User: How can a nanobody grip a surface where acidic and small polar side chains sit among greasy ones, spread over helices, a strand and loops? The target is a YraN family protein.

Target sequence: MSQAGNQTGHRGEQIAQLFLRQKGFRIEALNWRWGKNGEIDLVVFHPEVKLLAFVEVKTRKSLAQGSPQEAVDQKKIHQILSLAEAYLSTHPVSADVSIRFDVIAIYFPGGAQPANITHIESAFTSNDA

Starting nanobody: QVQLQESGGGLVQAGGSLRLSCAASGNTSNISMSGWYRQAPGKERELVAGIAWYGTLYYADSVKGRFTISRDNAKNTVYLQMNSLKPEDTAVYYCAVSRWIVEGGMRRRLYWGQGTQVTVSS

Modelled complex:
Amino acid sequence: MSQAGNQTGHRGEQIAQLFLRQKGFRIEALNWRWGKNGEIDLVVFHPEVKLLAFVEVKTRKSLAQGSPQEAVDQKKIHQILSLAEAYLSTHPVSADVSIRFDVIAIYFPGGAQPANITHIESAFTSNDA
Amino acid sequence: QVQLQESGGGLVQAGGSLRLSCAASGNTSNISMSGWYRQAPGKERELVAGIAWYGTLYYADSVKGRFTISRDNAKNTVYLQMNSLKPEDTAVYYCAVSRWIVEGGMRRRLYWGQGTQVTVSS
């Protein structure tokens, strides 16, 4: 049960954007949607390594809430892969651009403590589908 | 690796219909998206319609409500039903499929058909 997830999810996405910019990524799209097929939280491009990443942002009130819940389940993998196909079909990239699917997990410890950010690079590939 | 054969193009009067077919052969496993693009003279190739492996459909705004993409997995064939055709739909239509390649990094690889001409006279 993730009662605080919706409100902290929006804050988490803003934090993830700053975090990714500090890592050298340019934000290409926020909450990118294709019709009613769901959304990709962030699409980011790193020009130095020529990497386009599709990023799922997860926010937690507690780090103790389930290690399996931090994994992206099969249904979500299928959804994200389909949305990435839609994105790439309408926003072409050159053949030398690498594609990656990442998770950024954010824990808000409360009070004045800073958010805890975990960046899981290549959280899944098409082989996990 | 993947060979694509388009058919069903031709000359049709405005308001008419055509059905394009794209048969895939060769290594047809792990296709992640199938779609139709078009290119009019002097213009860039544009996505018309696509269907992802998990069923997500996408259409260009200019064709919504008039064109329908569908897939027959048993025949490895993708269709584009084009109704209420307009002269501005005149173009070479290309079938495309994509695969994800996971080899030292993940990349998207596209395969293209040779194209089929659709001409809509006024």

Reply: It has to cover nonpolar groups while finding partners for any polar ones it buries. All structures and binding effects here are computed rather than measured. Numbering runs sequentially along each chain, not by an antibody scheme, and each candidate makes its replacements in the best design so far.

User: What does V102I do in CDR3?

Reply: Predicted binding is about unchanged. Both side chains rest against target loop residue N127, so the extra carbon finds no new partner, and binder M106 loses its packing with target I99.

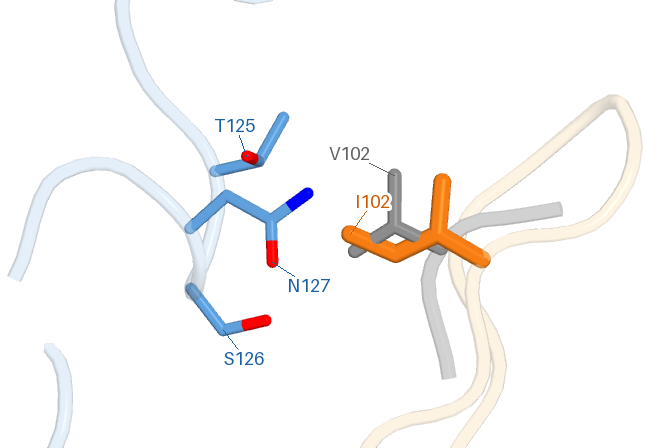
V102I near target T125, S126 and N127, with the old side chain gray, the new one orange and target residues blue. Each close-up shows one of several predicted models, with close polar atoms joined by dashes; a bond that most other predictions lack is treated as absent in the text.

User: And Y54V in CDR2 with S98D in CDR3?

Reply: This candidate is predicted to bind far more weakly. Beforehand, binder Y54 lies against target H78 and A129, and binder S98 hydrogen-bonds to target E85. The variant cannot be placed reliably, so its contacts are unknown. Aspartate may repel that glutamate, but neither replacement is isolated.

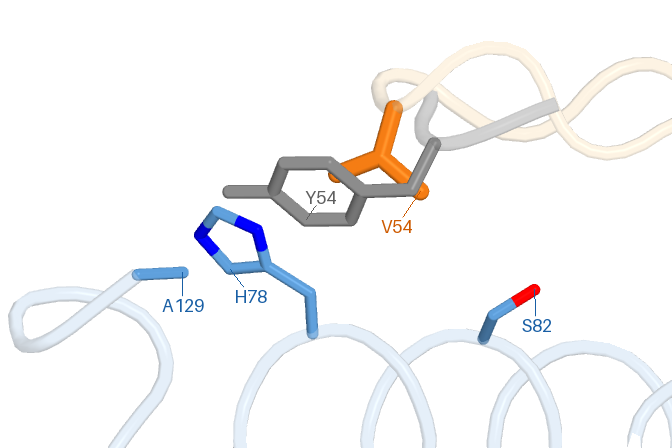
Y54V with target H78, S82 and A129.

User: What about T56S in CDR2?

Reply: It makes little difference to predicted binding. Threonine and serine both only graze target W34, N37 and S82, so the methyl group seems dispensable.

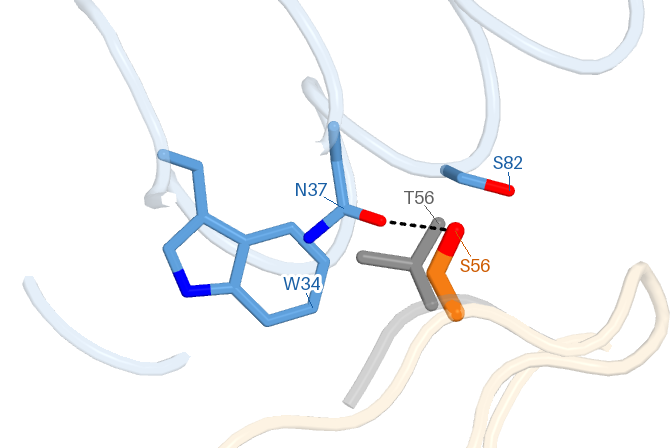
T56S beside target W34, N37 and S82.

User: How does Y58F in CDR2 fare?

Reply: It is predicted to bind more tightly and is carried forward. The ring keeps target W34 and A86 and adds S82. Shedding the hydroxyl may let it settle better between the target's loop and helix.

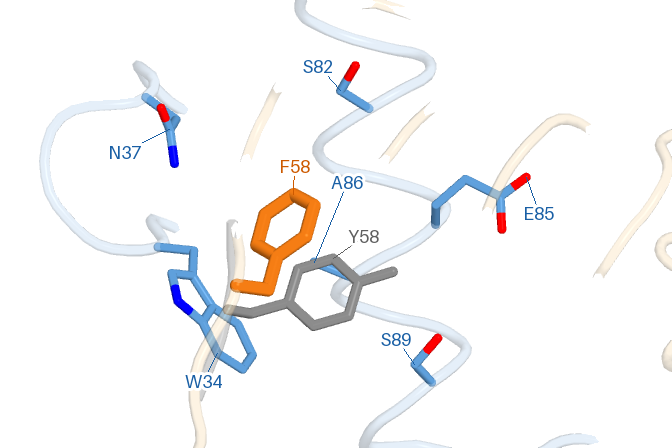
Y58F among target W34, N37, S82, E85, A86 and S89.

User: What follows from R108V in CDR3?

Reply: The nanobody is expected to bind far more weakly. Arginine forms a salt bridge with target E85, hydrogen-bonds to S89 and leans on L88. Valine keeps only L88, probably being too short to span this helical face. Binder S98 also loses its bond to target E85.

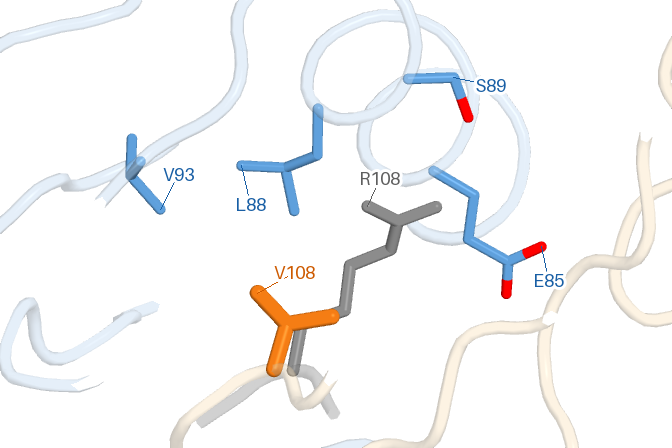
R108V facing target E85, L88, S89 and V93.

User: And Y54I?

Reply: Modelled binding stays level. Isoleucine retains target H78 and gives up A129, suggesting that a ring is not essential here. Tyrosine stays.

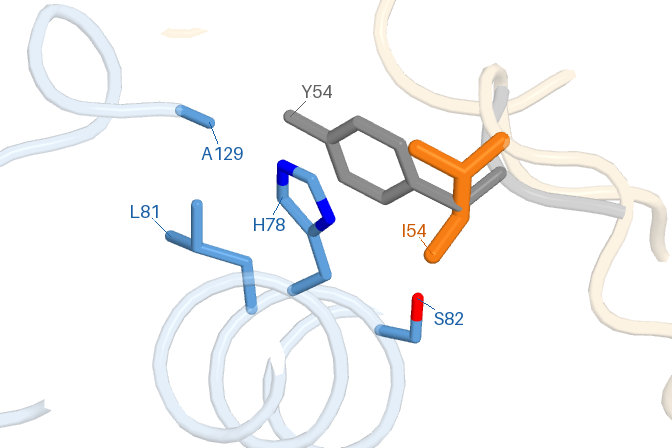
Y54I near target H78, L81, S82 and A129.

User: What happens with R108Y?

Reply: It is predicted to bind about as tightly, so arginine remains. The salt bridge and the bond to target S89 go, but the ring lies against target E85 and L88, while binder framework residue Y37 gains a hydrogen bond to the S89 backbone. A large side chain can apparently stand in for the charge.

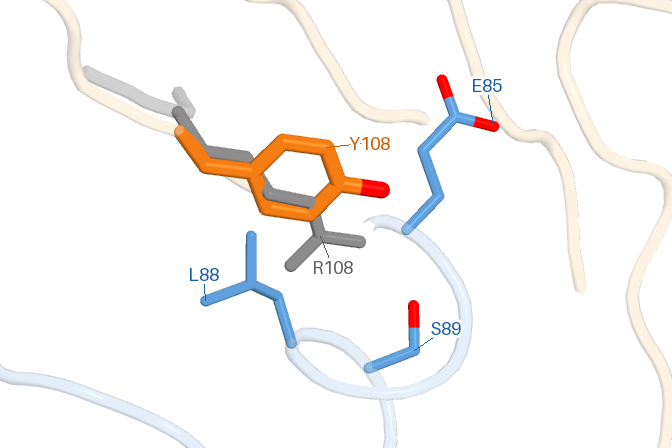
R108Y with target E85, L88 and S89.

User: How about F58I together with W100I in CDR3?

Reply: The pair is predicted to bind more weakly. Binder W100 hydrogen-bonds to target E85 and spreads across L81, A84, L88, I99, F101 and S126, whereas isoleucine merely brushes S126. Binder I58 keeps target W34 and A86 but loses S82. Losing the broad indole is the likelier cause, though the effects are not separated.

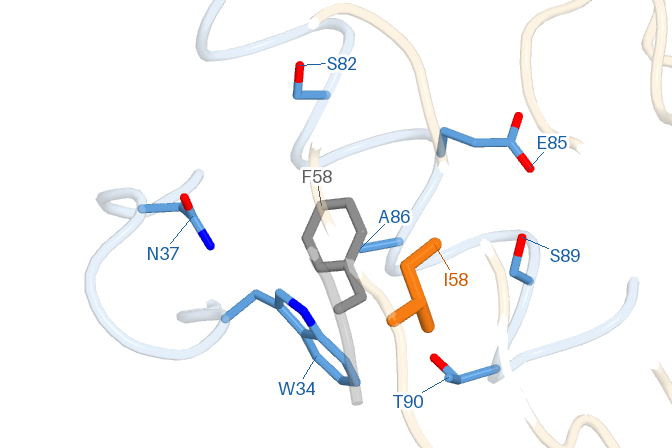
F58I amid target W34, N37, S82, E85, A86, S89 and T90.

User: What does R107K do in CDR3?

Reply: Computed binding hardly moves, and the candidate is set aside. Arginine hydrogen-bonds to the target's S98, while lysine only skims the target from A95 to I99, so that bond seems to matter little.

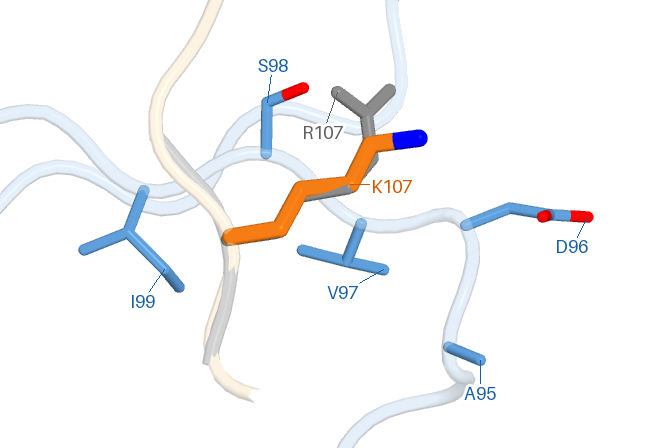
R107K alongside target A95 through I99.

User: And R107K combined with its neighbour M106L?

Reply: This candidate is predicted to bind more tightly and becomes the best design so far. Leucine keeps methionine's backbone hydrogen bond with target I99 and its contact with F101, though it packs against less of the target. Lysine now lies along target D96, V97 and S98. Binder T56 gains a hydrogen bond to target S82, and binder R109 one to the target's A95 backbone. Since R107K alone is neutral, leucine seems responsible, by itself or with lysine, perhaps by reseating the loop along the strand.

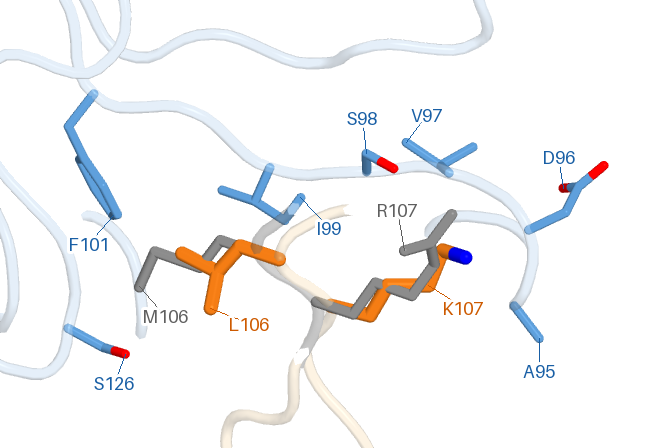
M106L and R107K with target A95 through I99, F101 and S126.

User: What about T56D with K107Y?

Reply: Predicted binding is much the same, and neither is kept. Aspartate preserves the hydrogen bond to target S82, and tyrosine covers the same stretch as lysine, so both positions appear tolerant. Binder W53 loses contact with target L81, S126 and A129.

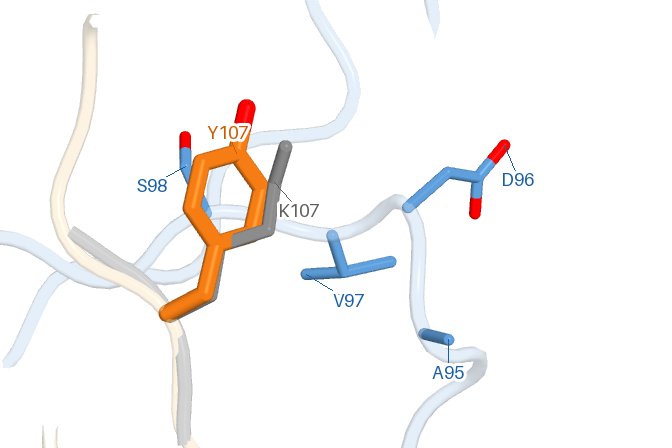
K107Y beside target A95, D96, V97 and S98.

User: How do A52V in CDR2 and R108W fare together?

Reply: The resulting nanobody is predicted to bind more tightly, and both are carried forward. Tryptophan trades the salt bridge for a hydrogen bond to target E85 and covers L88 and S89. Valine, like alanine, scarcely reaches target S82 and E85. Binder Y54 gains hydrogen bonds to the target backbone at H78 and S82. An indole plausibly suits this mixed patch by offering a donor and a broad nonpolar face, but neither replacement can take sole credit.

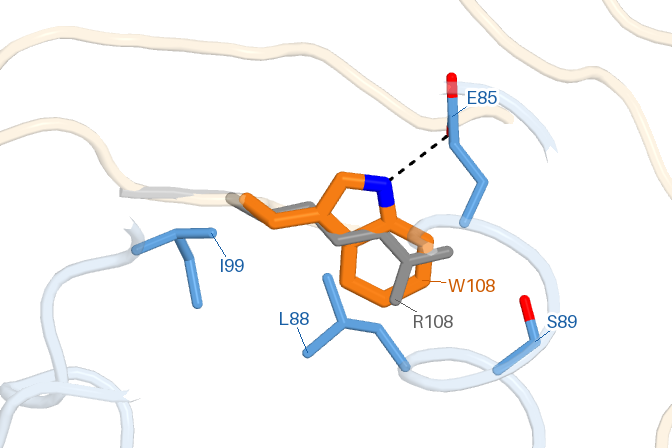
R108W facing target E85, L88, S89 and I99.

User: And L57F in CDR2?

Reply: No real change in binding is predicted, so leucine stays. Either residue hydrogen-bonds to target N37 through its backbone, which may be why the side chain matters little.

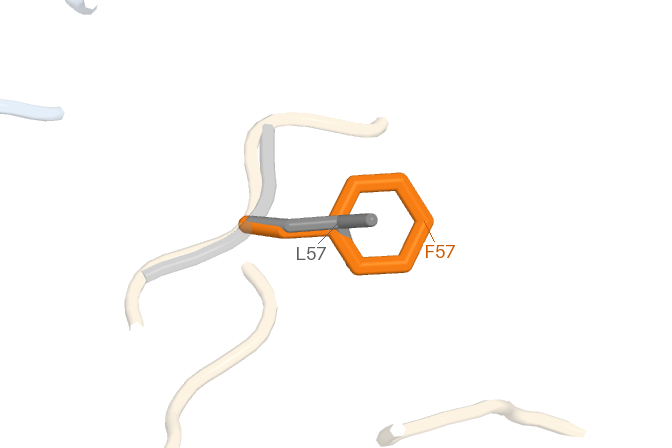
L57F, with no target residue close enough to draw.

User: What comes of S98D with W100Q?

Reply: This candidate is expected to bind far more weakly. Both original residues hydrogen-bond to target E85, and the tryptophan also covers target L88, I99 and F101. No trustworthy arrangement emerges for the variant. Charge repulsion and lost nonpolar surface are both plausible causes.

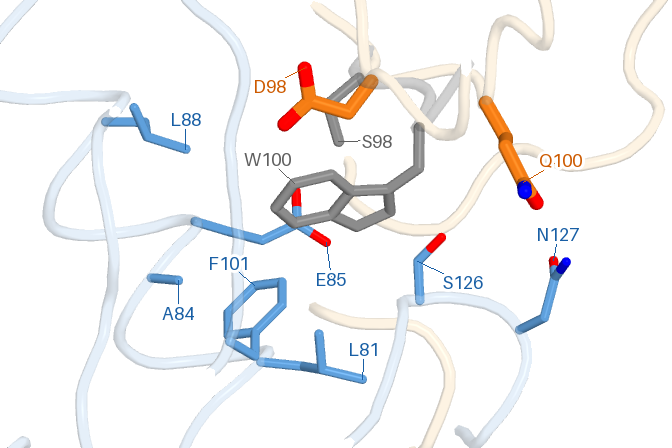
W100Q and S98D laid onto the earlier design's pose, near target L81, A84, E85, L88, F101, S126 and N127.

User: What does F58L do?

Reply: It leaves predicted binding about even, and phenylalanine stays. Leucine holds target W34, N37 and S82 but loses L83 and A86. New contacts from binder L47 to target A86 and binder A60 to target W34 may compensate.

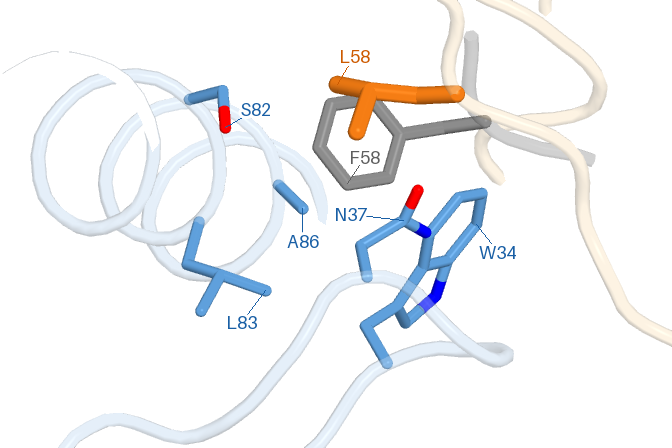
F58L among target W34, N37, S82, L83 and A86.

User: And S98N with G105V, both in CDR3?

Reply: With these, the nanobody is predicted to bind more weakly. Asparagine keeps the hydrogen bond to target E85, and valine presses against the target's S98, which glycine hardly reaches. These local contacts do not explain the decline, although binder Y54 loses its hold on target S82, and binder W53 on target A129.

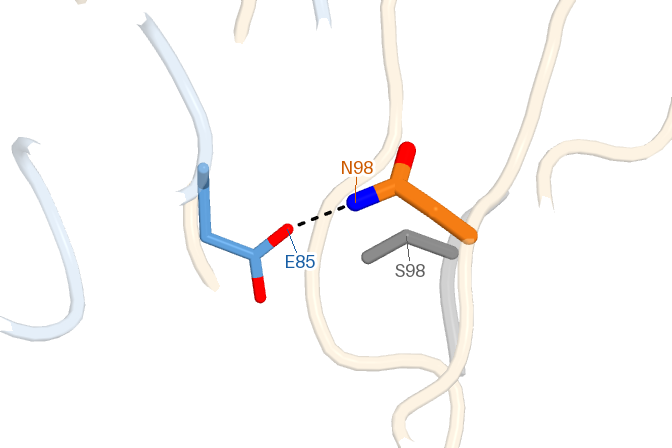
S98N with target E85.

User: Which design comes out best overall?

Reply: The one carrying A52V, Y58F, M106L, R107K and R108W. It is predicted to bind far more tightly than the start, with a confidently modelled interface.

Final sequence: QVQLQESGGGLVQAGGSLRLSCAASGNTSNISMSGWYRQAPGKERELVAGIVWYGTLFYADSVKGRFTISRDNAKNTVYLQMNSLKPEDTAVYYCAVSRWIVEGGLKWRLYWGQGTQVTVSS

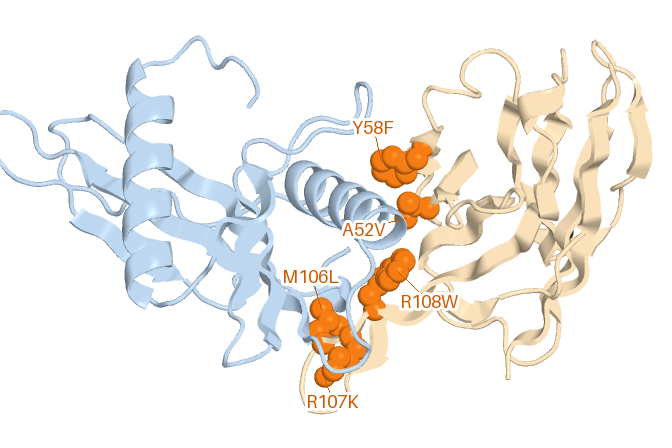
The final complex, with the target pale blue, the binder pale orange and side chains that differ from the start as orange spheres.

User: What does this target want from a binder?

Reply: The predictions favor hydrogen-bond donors around target E85, supplied by binder S32, S98, W100 and W108, with both tryptophans also covering target L88. Along the target's strand, they favor leucine at binder 106, pairing backbones with target I99 and touching F101. Near target W34, they favor a nonpolar phenylalanine or leucine at binder 58. Binder positions 54, 56, 57, 102 and 107 tolerate some variation.

They disfavor shortening binder 108 to valine, which cannot reach target E85. They also argue against giving up the tryptophan at binder 100 or putting aspartate or asparagine at binder 98, though that evidence comes only from paired replacements.